Client: One residue seems to define this site: a glutamate in the middle of a target strand, with another glutamate two positions to either side. What does it ask of a binder? Here is the target, a HutD/Ves family protein from Bacillaceae, and the antibody Fv that serves as the first template.

Target sequence: MIIISCSFRIIKREDTSVKTWAGGTTTELAIFPENADYYKQNFSWRLSVATIDQEESLFTSLPGVHRITLITDGEMYLEHDGHYNKFLKTFEQDAYAGEWITRSKGKVKDFNIMLKNNCEAEVESITLEAGTHRIFYAENKSSFNTVTDFIYCLQREVVIKVSKTKLLTLQEGDLLLINRQIKERLYIDFYNNSNEKLTIIKGEIFI

Starting antibody, heavy and light chains: VH: QVQLVQSGAEVKKPGSSVKVSCKASGGTFKYNPWSWVRQAPGQGLEWMGGIKPSRGITNYAQKFQGRVTITADESSAYMELSSLRSEDTAVYYCATRPPGIYGRYLAYWGQGTLVTVSS VL: DIQMTQSPSTLSASVGDRVTITCRASQNINKYLAWYQQKPGKAPNLLIYKASISHTGVPSRFSGSGSGTEFTLTISSLQPDDLATYYCQQYYSGVTFGQGTKVEVK

A model of the two together, with the target as the first chain:
Amino acid sequence: MIIISCSFRIIKREDTSVKTWAGGTTTELAIFPENADYYKQNFSWRLSVATIDQEESLFTSLPGVHRITLITDGEMYLEHDGHYNKFLKTFEQDAYAGEWITRSKGKVKDFNIMLKNNCEAEVESITLEAGTHRIFYAENKSSFNTVTDFIYCLQREVVIKVSKTKLLTLQEGDLLLINRQIKERLYIDFYNNSNEKLTIIKGEIFI
Amino acid sequence: QVQLVQSGAEVKKPGSSVKVSCKASGGTFKYNPWSWVRQAPGQGLEWMGGIKPSRGITNYAQKFQGRVTITADESSAYMELSSLRSEDTAVYYCATRPPGIYGRYLAYWGQGTLVTVSS
Amino acid sequence: DIQMTQSPSTLSASVGDRVTITCRASQNINKYLAWYQQKPGKAPNLLIYKASISHTGVPSRFSGSGSGTEFTLTISSLQPDDLATYYCQQYYSGVTFGQGTKVEVK
Repeated sequence: MIIISCSFRIIKREDTSVKTWAGGTTTELAIFPENADYYKQNFSWRLSVATIDQEESLFTSLPGVHRITLITDGEMYLEHDGHYNKFLKTFEQDAYAGEWITRSKGKVKDFNIMLKNNCEAEVESITLEAGTHRIFYAENKSSFNTVTDFIYCLQREVVIKVSKTKLLTLQEGDLLLINRQIKERLYIDFYNNSNEKLTIIKGEIFI
Repeated sequence: QVQLVQSGAEVKKPGSSVKVSCKASGGTFKYNPWSWVRQAPGQGLEWMGGIKPSRGITNYAQKFQGRVTITADESSAYMELSSLRSEDTAVYYCATRPPGIYGRYLAYWGQGTLVTVSS
Repeated sequence: DIQMTQSPSTLSASVGDRVTITCRASQNINKYLAWYQQKPGKAPNLLIYKASISHTGVPSRFSGSGSGTEFTLTISSLQPDDLATYYCQQYYSGVTFGQGTKVEVK
């Protein structure tokens, strides 16, 4: 059955802004609630991409924020003082507390999820060969009521057909958000119309 | 490092109740989901139930529904099992995971509490 | 309830061998599967979650794969320290564990 209660929002790369910090740049892709401000720390969740241009960087301490960092280009050594160290290859990820003292070694690009309070998330990279790919979102029998699905086009272009009735196109750097009830089943067809494989970043945020 | 320290071993008579506690070090665990898992001697792992403290939501395995009560505060979780039988002799583990990543996987485990039920 | 069936129940292998443990779910659980190692007299330790994501501090020789109903834990080069019982666990709907696979080192 096609789910009419879903809502869709595309955040275009040209509508995002880049912020410079000591070790690189960050582009906020989405923040919830939509009127939240990173510096006020009044968000429930935030999605961003970053470029780390220095060989070593000290991350901003963000008490009460849970972080997931997924590498999209390069390799990075994360040091969480007093906790653990972890080496991340491209498309590997680490989940850690925002209040930890975290240092990185290596110049990379990454995809970041920041979560507060009861928000939980998952994220993965998916490599699409040429042609059509179908992905089913798992129906979870959890205590959460809603889910925001996200799809980020890492390179070139991906065409997306949500169930049978909605066709969307994401260019490099575009983000698709899909808001739905957690008990609603959803499937998505991805079209890679090129002769080269491409990678998307997809995940879910549970509220 | 997160460490979970459980209360000590207990010997109980059939028909009584036991309450096992689990205390986390290293901050507040308000947003960390807890689980309780038991292991009878020579047997595998059996999930009993869990709690999400900040939501106040509990889930119990059907086998234990009506006999188990799981509660939590900012840094501790508690499991009470009533109407004990000899078959409830087991090591009882608390477990949790970091907030943020979805799912009921069990990243950090307590040392276990042996509960022996005998006449 | 979703039943998780592991195979083999026991295996014996030499140091350096590639070891594969299989876990089958009674229904599609997507990728919501975790793997644990339990050494004698100790609490279990998480190795893998979401079928293939390594937990912090887990040696690189441990890897997980699979989705749907069939899942695999692989130890690429068995070490003496890998003597343990291994459990899979689904978290798609409720929580259930497999019965365990005891790995013995020859």

Consultant: That residue is target Glu122, flanked by Glu120 and Glu124, and it favors positive charge. In the template, light-chain Lys50 forms a salt bridge with Glu122, and heavy-chain Arg97 forms one with Glu120. Nearby, heavy-chain Tyr102 lies against target Phe144 and Phe206. Antibody numbering simply counts along each chain. Everything said here about structure and binding is computed, and none of it has been measured in a laboratory.

Client: Take light-chain I53S, in CDR-L2. What does the isoleucine do?

Consultant: Ile53 only grazes target Gln93. Predicted binding is essentially unchanged, so the template stays. Ser53 makes no steady contact with the target. The likely reason is that so slight a contact leaves little to lose.

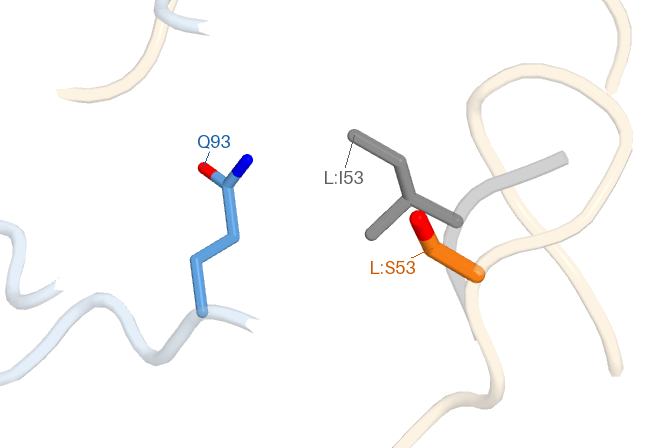
Light-chain I53S, with the old side chain gray, the new one orange and target Gln93 blue. Here and below, any dashes link polar atoms that lie close in one sampled model; the description keeps to bonds found in a majority of the models.

Client: The next candidate pairs heavy-chain G103S, in CDR-H3, with light-chain K50T, in CDR-L2.

Consultant: Gly103 sits lightly against target Glu120, while Lys50 holds the salt bridge with Glu122. The pair is predicted to bind far worse, and the template stays. Neither new residue can be placed reliably against the target. Threonine has no charge to offer a glutamate, which may explain much of the loss, but the two edits are not tested apart.

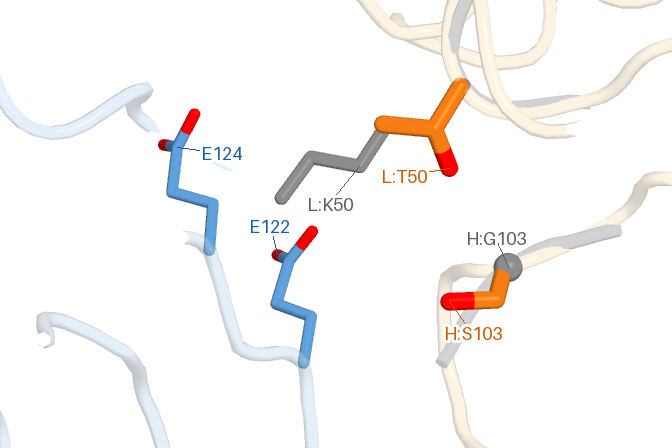
Light-chain K50T and heavy-chain G103S, laid onto the earlier design's pose, with target Glu122 and Glu124.

Client: What about heavy-chain R97Y, in CDR-H3?

Consultant: Arg97 forms the salt bridge with target Glu120. The edit is predicted to destabilize the complex, so the template is kept. Tyr97 finds no steady contact. Around it, heavy-chain Tyr31 and Ser54 lose their hydrogen bonds to target Asn117 and Asn118, and Tyr31 moves onto His66 and Gly64. The probable cause is the lost charge pairing, since tyrosine is neutral.

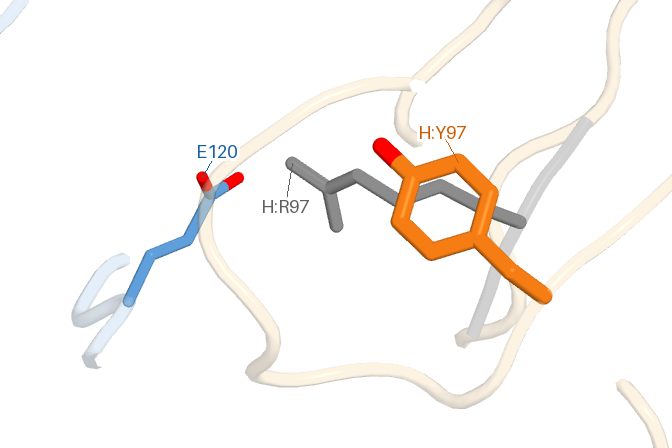
Heavy-chain R97Y beside target Glu120.

Client: Now heavy-chain G100Y, in CDR-H3, together with light-chain N30V, in CDR-L1.

Consultant: Gly100 has no side chain, but its backbone hydrogen-bonds to the backbone of target Ala121. Asn30 has no steady contact. Predicted affinity stays about level, and the template does not change. Tyr100 keeps the backbone bond, touches target His66, Leu115 and Lys116, and hydrogen-bonds to the backbone of Asn117. Val30 still touches nothing steadily. Heavy-chain Tyr31 loses its hydrogen bond to Asn117 and Pro99 its contact with His66, so gains and losses may cancel.

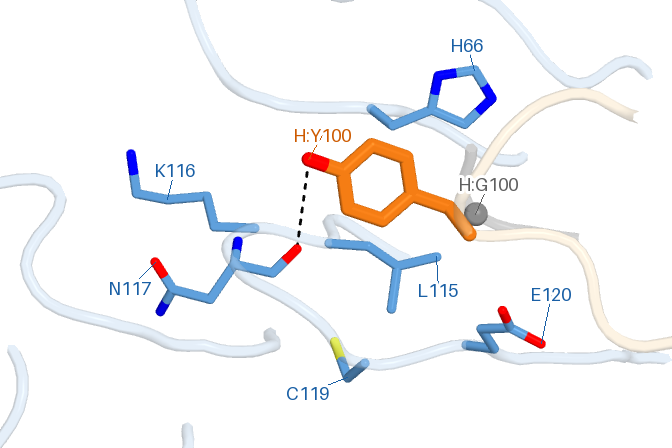
Heavy-chain G100Y among target His66, Leu115, Lys116, Asn117, Cys119 and Glu120.

Client: Light-chain Y92D, in CDR-L3?

Consultant: Tyr92 rests against target Glu139. The edit leaves predicted binding roughly where it was, and the template stands. Asp92 forms a salt bridge with target Lys141 but also sits near Glu139, which carries the same charge. Attraction and repulsion plausibly offset each other.

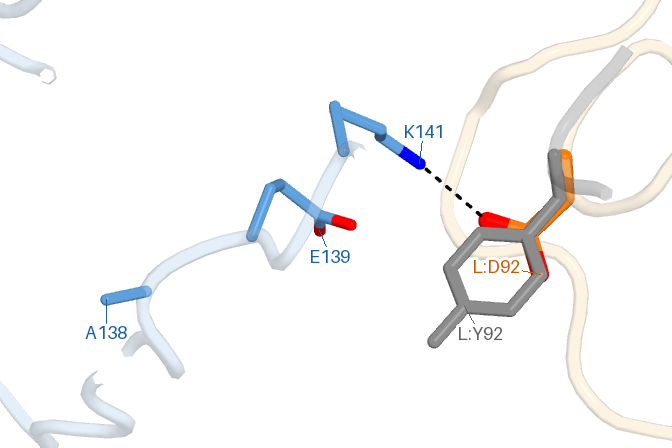
Light-chain Y92D near target Ala138, Glu139 and Lys141.

Client: And heavy-chain I101T, in CDR-H3?

Consultant: Ile101 packs against target Ile68 and Ala95. Little changes in predicted affinity, and the template remains. Thr101 only brushes Ile68, Ala95, Glu120 and Ala121, while light-chain Tyr92 gains a hydrogen bond to Glu139. That gain may make up for the weaker nonpolar contact.

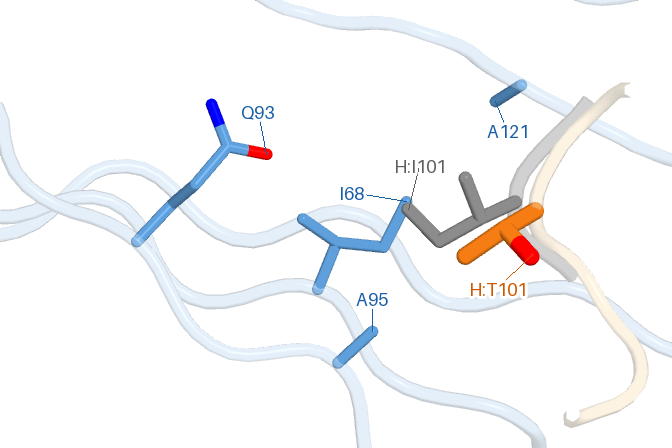
Heavy-chain I101T near target Ile68, Gln93, Ala95 and Ala121.

Client: Consider light-chain S93D, in CDR-L3.

Consultant: Ser93 has no steady contact with the target. The edit is expected to enhance affinity, so S93D enters the template. Asp93 now lies against target Lys141, and light-chain Tyr92 also touches Lys141 and hydrogen-bonds to Glu139. Opposite charges on Asp93 and Lys141 are the likely reason.

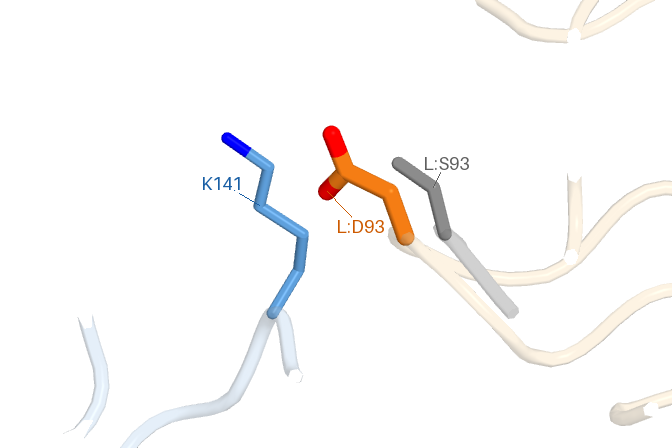
Light-chain S93D beside target Lys141.

Client: On that template, heavy-chain Y105F, in CDR-H3, comes with light-chain I53L, in CDR-L2.

Consultant: Neither old residue touches the target steadily. Predicted binding is improved, and both edits are carried forward. Phe105 still makes no steady contact, and Leu53 just grazes target Gln93. Elsewhere, the heavy-chain Gln1 backbone bonds to that of target Gly82, Tyr102 reaches Glu122, and Ile57 leaves Ser143. These contacts don't show how the edits help, or which one matters.

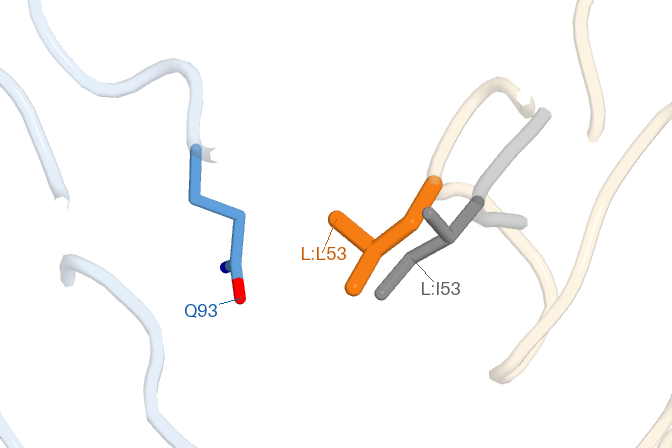
Light-chain I53L beside target Gln93.

Client: Next are heavy-chain G100K and Y102I, both in CDR-H3.

Consultant: Gly100 offers its backbone bond to target Ala121. Tyr102 makes one too, and its side chain touches Glu122, Ser142, Phe144 and Phe206. Together the edits are predicted to destabilize the complex severely, so the template stays. Both backbone bonds survive. Lys100 touches His66, Leu115 and Lys116, and Ile102 still meets Phe144 and Phe206. Setting a lysine against target Lys116 brings like charges together, a plausible cost, though the edits can't be separated.

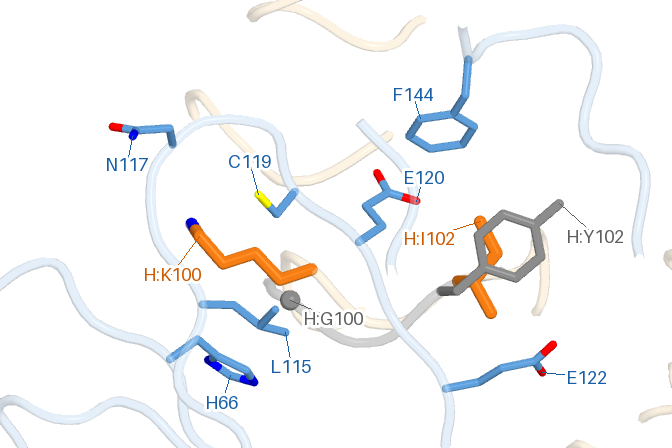
Heavy-chain G100K and Y102I among target His66, Leu115, Asn117, Cys119, Glu120, Glu122 and Phe144.

Client: Heavy-chain G100L alone?

Consultant: The glycine again contributes its backbone bond to target Ala121. Predicted affinity decreases sharply, and the template is retained. Leu100 keeps that bond and gains contact with His66 and Leu115. However, heavy-chain Gln1 loses its bond to Gly82, and Tyr31 its hydrogen bond to Asn117. The contacts alone don't account for so large a drop.

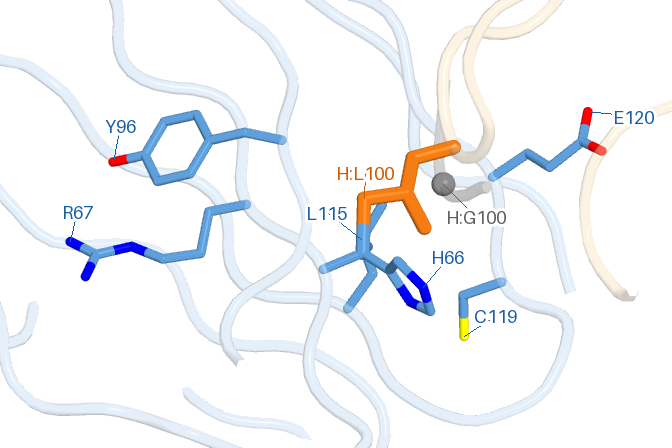
Heavy-chain G100L near target His66, Arg67, Tyr96, Leu115, Cys119 and Glu120.

Client: Then heavy-chain G100Y with heavy-chain I101T.

Consultant: Gly100 has its backbone bond to target Ala121, and Ile101 packs on Ile68 and Ala95. This pair is predicted to bind far worse; the template holds. Tyr100 touches His66, Leu115 and Lys116 and keeps the backbone bond, while Thr101 only skims Ala95, Glu120 and Ala121. The lost nonpolar contact may contribute, but the pair doesn't reveal each edit's share.

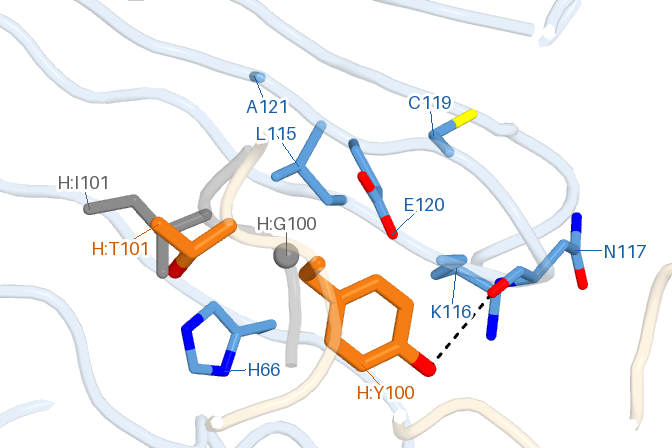
Heavy-chain G100Y and I101T among target His66, Leu115, Lys116, Asn117, Cys119, Glu120 and Ala121.

Client: Heavy-chain K52Y, in CDR-H2?

Consultant: In this template, Lys52 forms a salt bridge with target Glu120. Even so, predicted binding is nearly unchanged, and the template stays. Tyr52 merely skims Glu120, and heavy-chain Tyr102 loses its contact with Glu122. Arg97 also pairs with Glu120, which may cushion the loss of one positive charge.

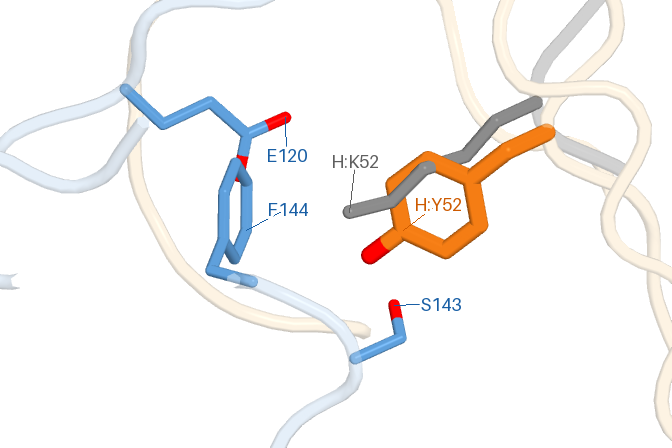
Heavy-chain K52Y near target Glu120, Ser143 and Phe144.

Client: Heavy-chain G100P with heavy-chain I101T?

Consultant: The old residues supply the backbone bond to target Ala121 and the packing on Ile68 and Ala95. The combination is expected to reduce affinity, so the template is unaltered. Pro100 keeps the backbone bond and touches His66, Ile68 and Leu115. Thr101 barely reaches Ala95, Glu120 and Ala121. Threonine's smaller, more polar side chain may suit the nonpolar patch less well, though proline's part is unknown.

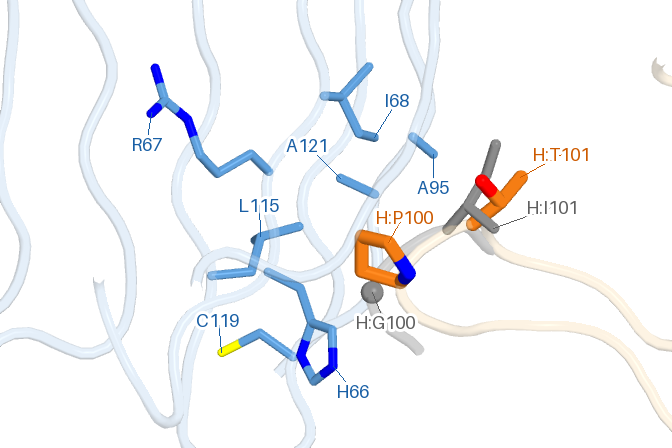
Heavy-chain G100P and I101T near target His66, Arg67, Ile68, Ala95, Leu115, Cys119 and Ala121.

Client: Heavy-chain G100F with light-chain L53F?

Consultant: Gly100 holds its backbone bond to target Ala121, and Leu53 grazes Gln93. The complex is predicted to be about as stable as before, and the template stays. Phe100 keeps the bond and touches His66, Leu115 and Lys116; Phe53 packs more fully on Gln93. Heavy-chain Gln1 and Tyr31 lose their hydrogen bonds to Gly82 and Asn117, so the added aromatic contact may simply balance those losses.

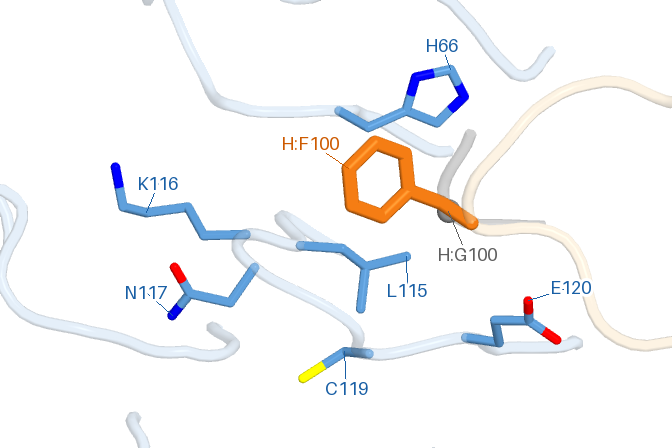
Heavy-chain G100F among target His66, Leu115, Lys116, Asn117, Cys119 and Glu120.

Client: Heavy-chain Y102W?

Consultant: Tyr102 pairs its backbone with that of target Ala121 and touches Glu122, Ser142, Phe144 and Phe206. The tryptophan is predicted to bind far worse, and the template is kept. Trp102 retains the backbone bond and both phenylalanines, but light-chain Tyr92 and Asp93 lose Lys141, and light-chain Tyr32 loses its hydrogen bond to Asn140. The larger side chain probably crowds out these neighbors.

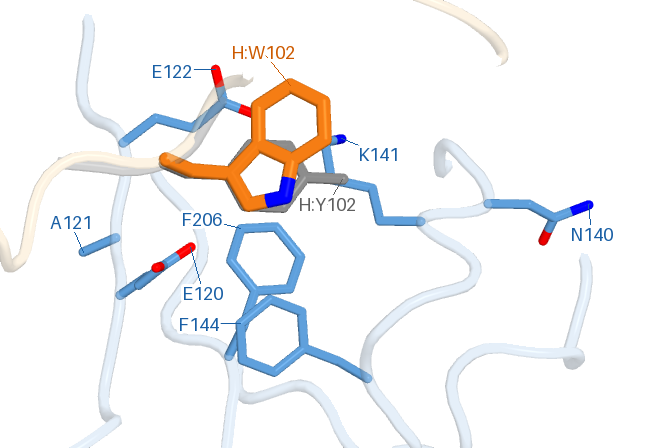
Heavy-chain Y102W among target Glu120, Ala121, Glu122, Asn140, Lys141, Phe144 and Phe206.

Client: Heavy-chain R55K, in CDR-H2?

Consultant: Arg55 touches target Asn118 and Phe144, and its side chain hydrogen-bonds to the backbone of Ser143. Predicted affinity hardly moves, and the template remains. Lys55 keeps only the Asn118 contact, while light-chain Thr56 gains a hydrogen bond to Lys86. That new bond may offset what the shorter reach of lysine gives up.

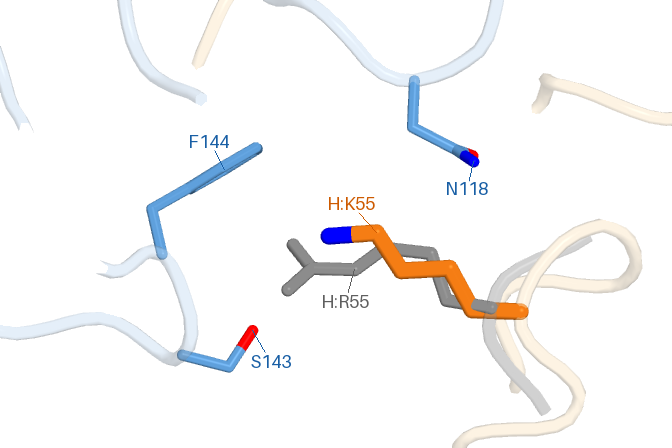
Heavy-chain R55K near target Asn118, Ser143 and Phe144.

Client: Which design comes out best overall?

Consultant: The template carrying light-chain S93D and I53L and heavy-chain Y105F. It is predicted to bind far better than the starting antibody.

Best design, heavy and light chains: VH: QVQLVQSGAEVKKPGSSVKVSCKASGGTFKYNPWSWVRQAPGQGLEWMGGIKPSRGITNYAQKFQGRVTITADESSAYMELSSLRSEDTAVYYCATRPPGIYGRFLAYWGQGTLVTVSS VL: DIQMTQSPSTLSASVGDRVTITCRASQNINKYLAWYQQKPGKAPNLLIYKASLSHTGVPSRFSGSGSGTEFTLTISSLQPDDLATYYCQQYYDGVTFGQGTKVEVK

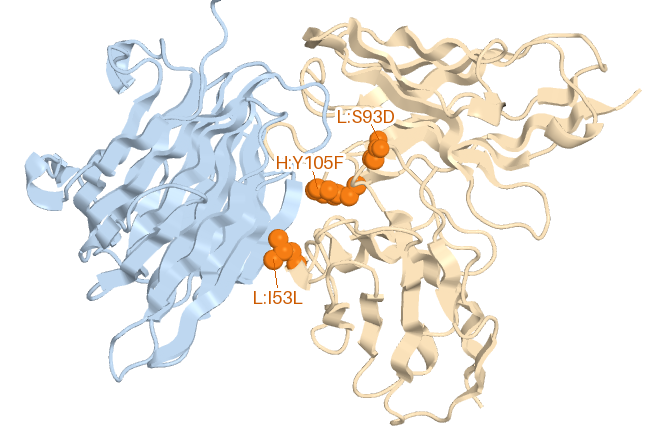
The whole complex, with the target pale blue, the binder pale orange, and the side chains that differ from the start as orange spheres.

Client: So what does this target want from a binder?

Consultant: The predictions favor positive charge facing the glutamates. Heavy-chain Arg97 is worth keeping for Glu120, and light-chain Lys50 probably is for Glu122, though its replacement was tested only alongside another edit. Heavy-chain Lys52 and Arg55 appear more replaceable.

Across from Lys141, an acid at light-chain position 93 is favored; at position 92, tyrosine and aspartate come out about equal. Heavy-chain position 102 favors tyrosine beside Phe144 and Phe206. Tryptophan there is predicted to cost a great deal, and isoleucine fares badly in a pair.

Heavy-chain position 100 is best left as glycine. Every replacement keeps the backbone bond to Ala121, yet none improves predicted binding: leucine alone is much worse, and results for the others are clouded by accompanying edits. At position 101, isoleucine suits the nonpolar patch of Ile68 and Ala95. Threonine is tolerated alone but does poorly in both pairs with a changed position 100. Light-chain Leu53 and heavy-chain Phe105 are worth keeping together, since their separate effects are unknown.

The main things to avoid are removing the positive charge at heavy-chain position 97, adding bulk at 102, and changing 100 and 101 together.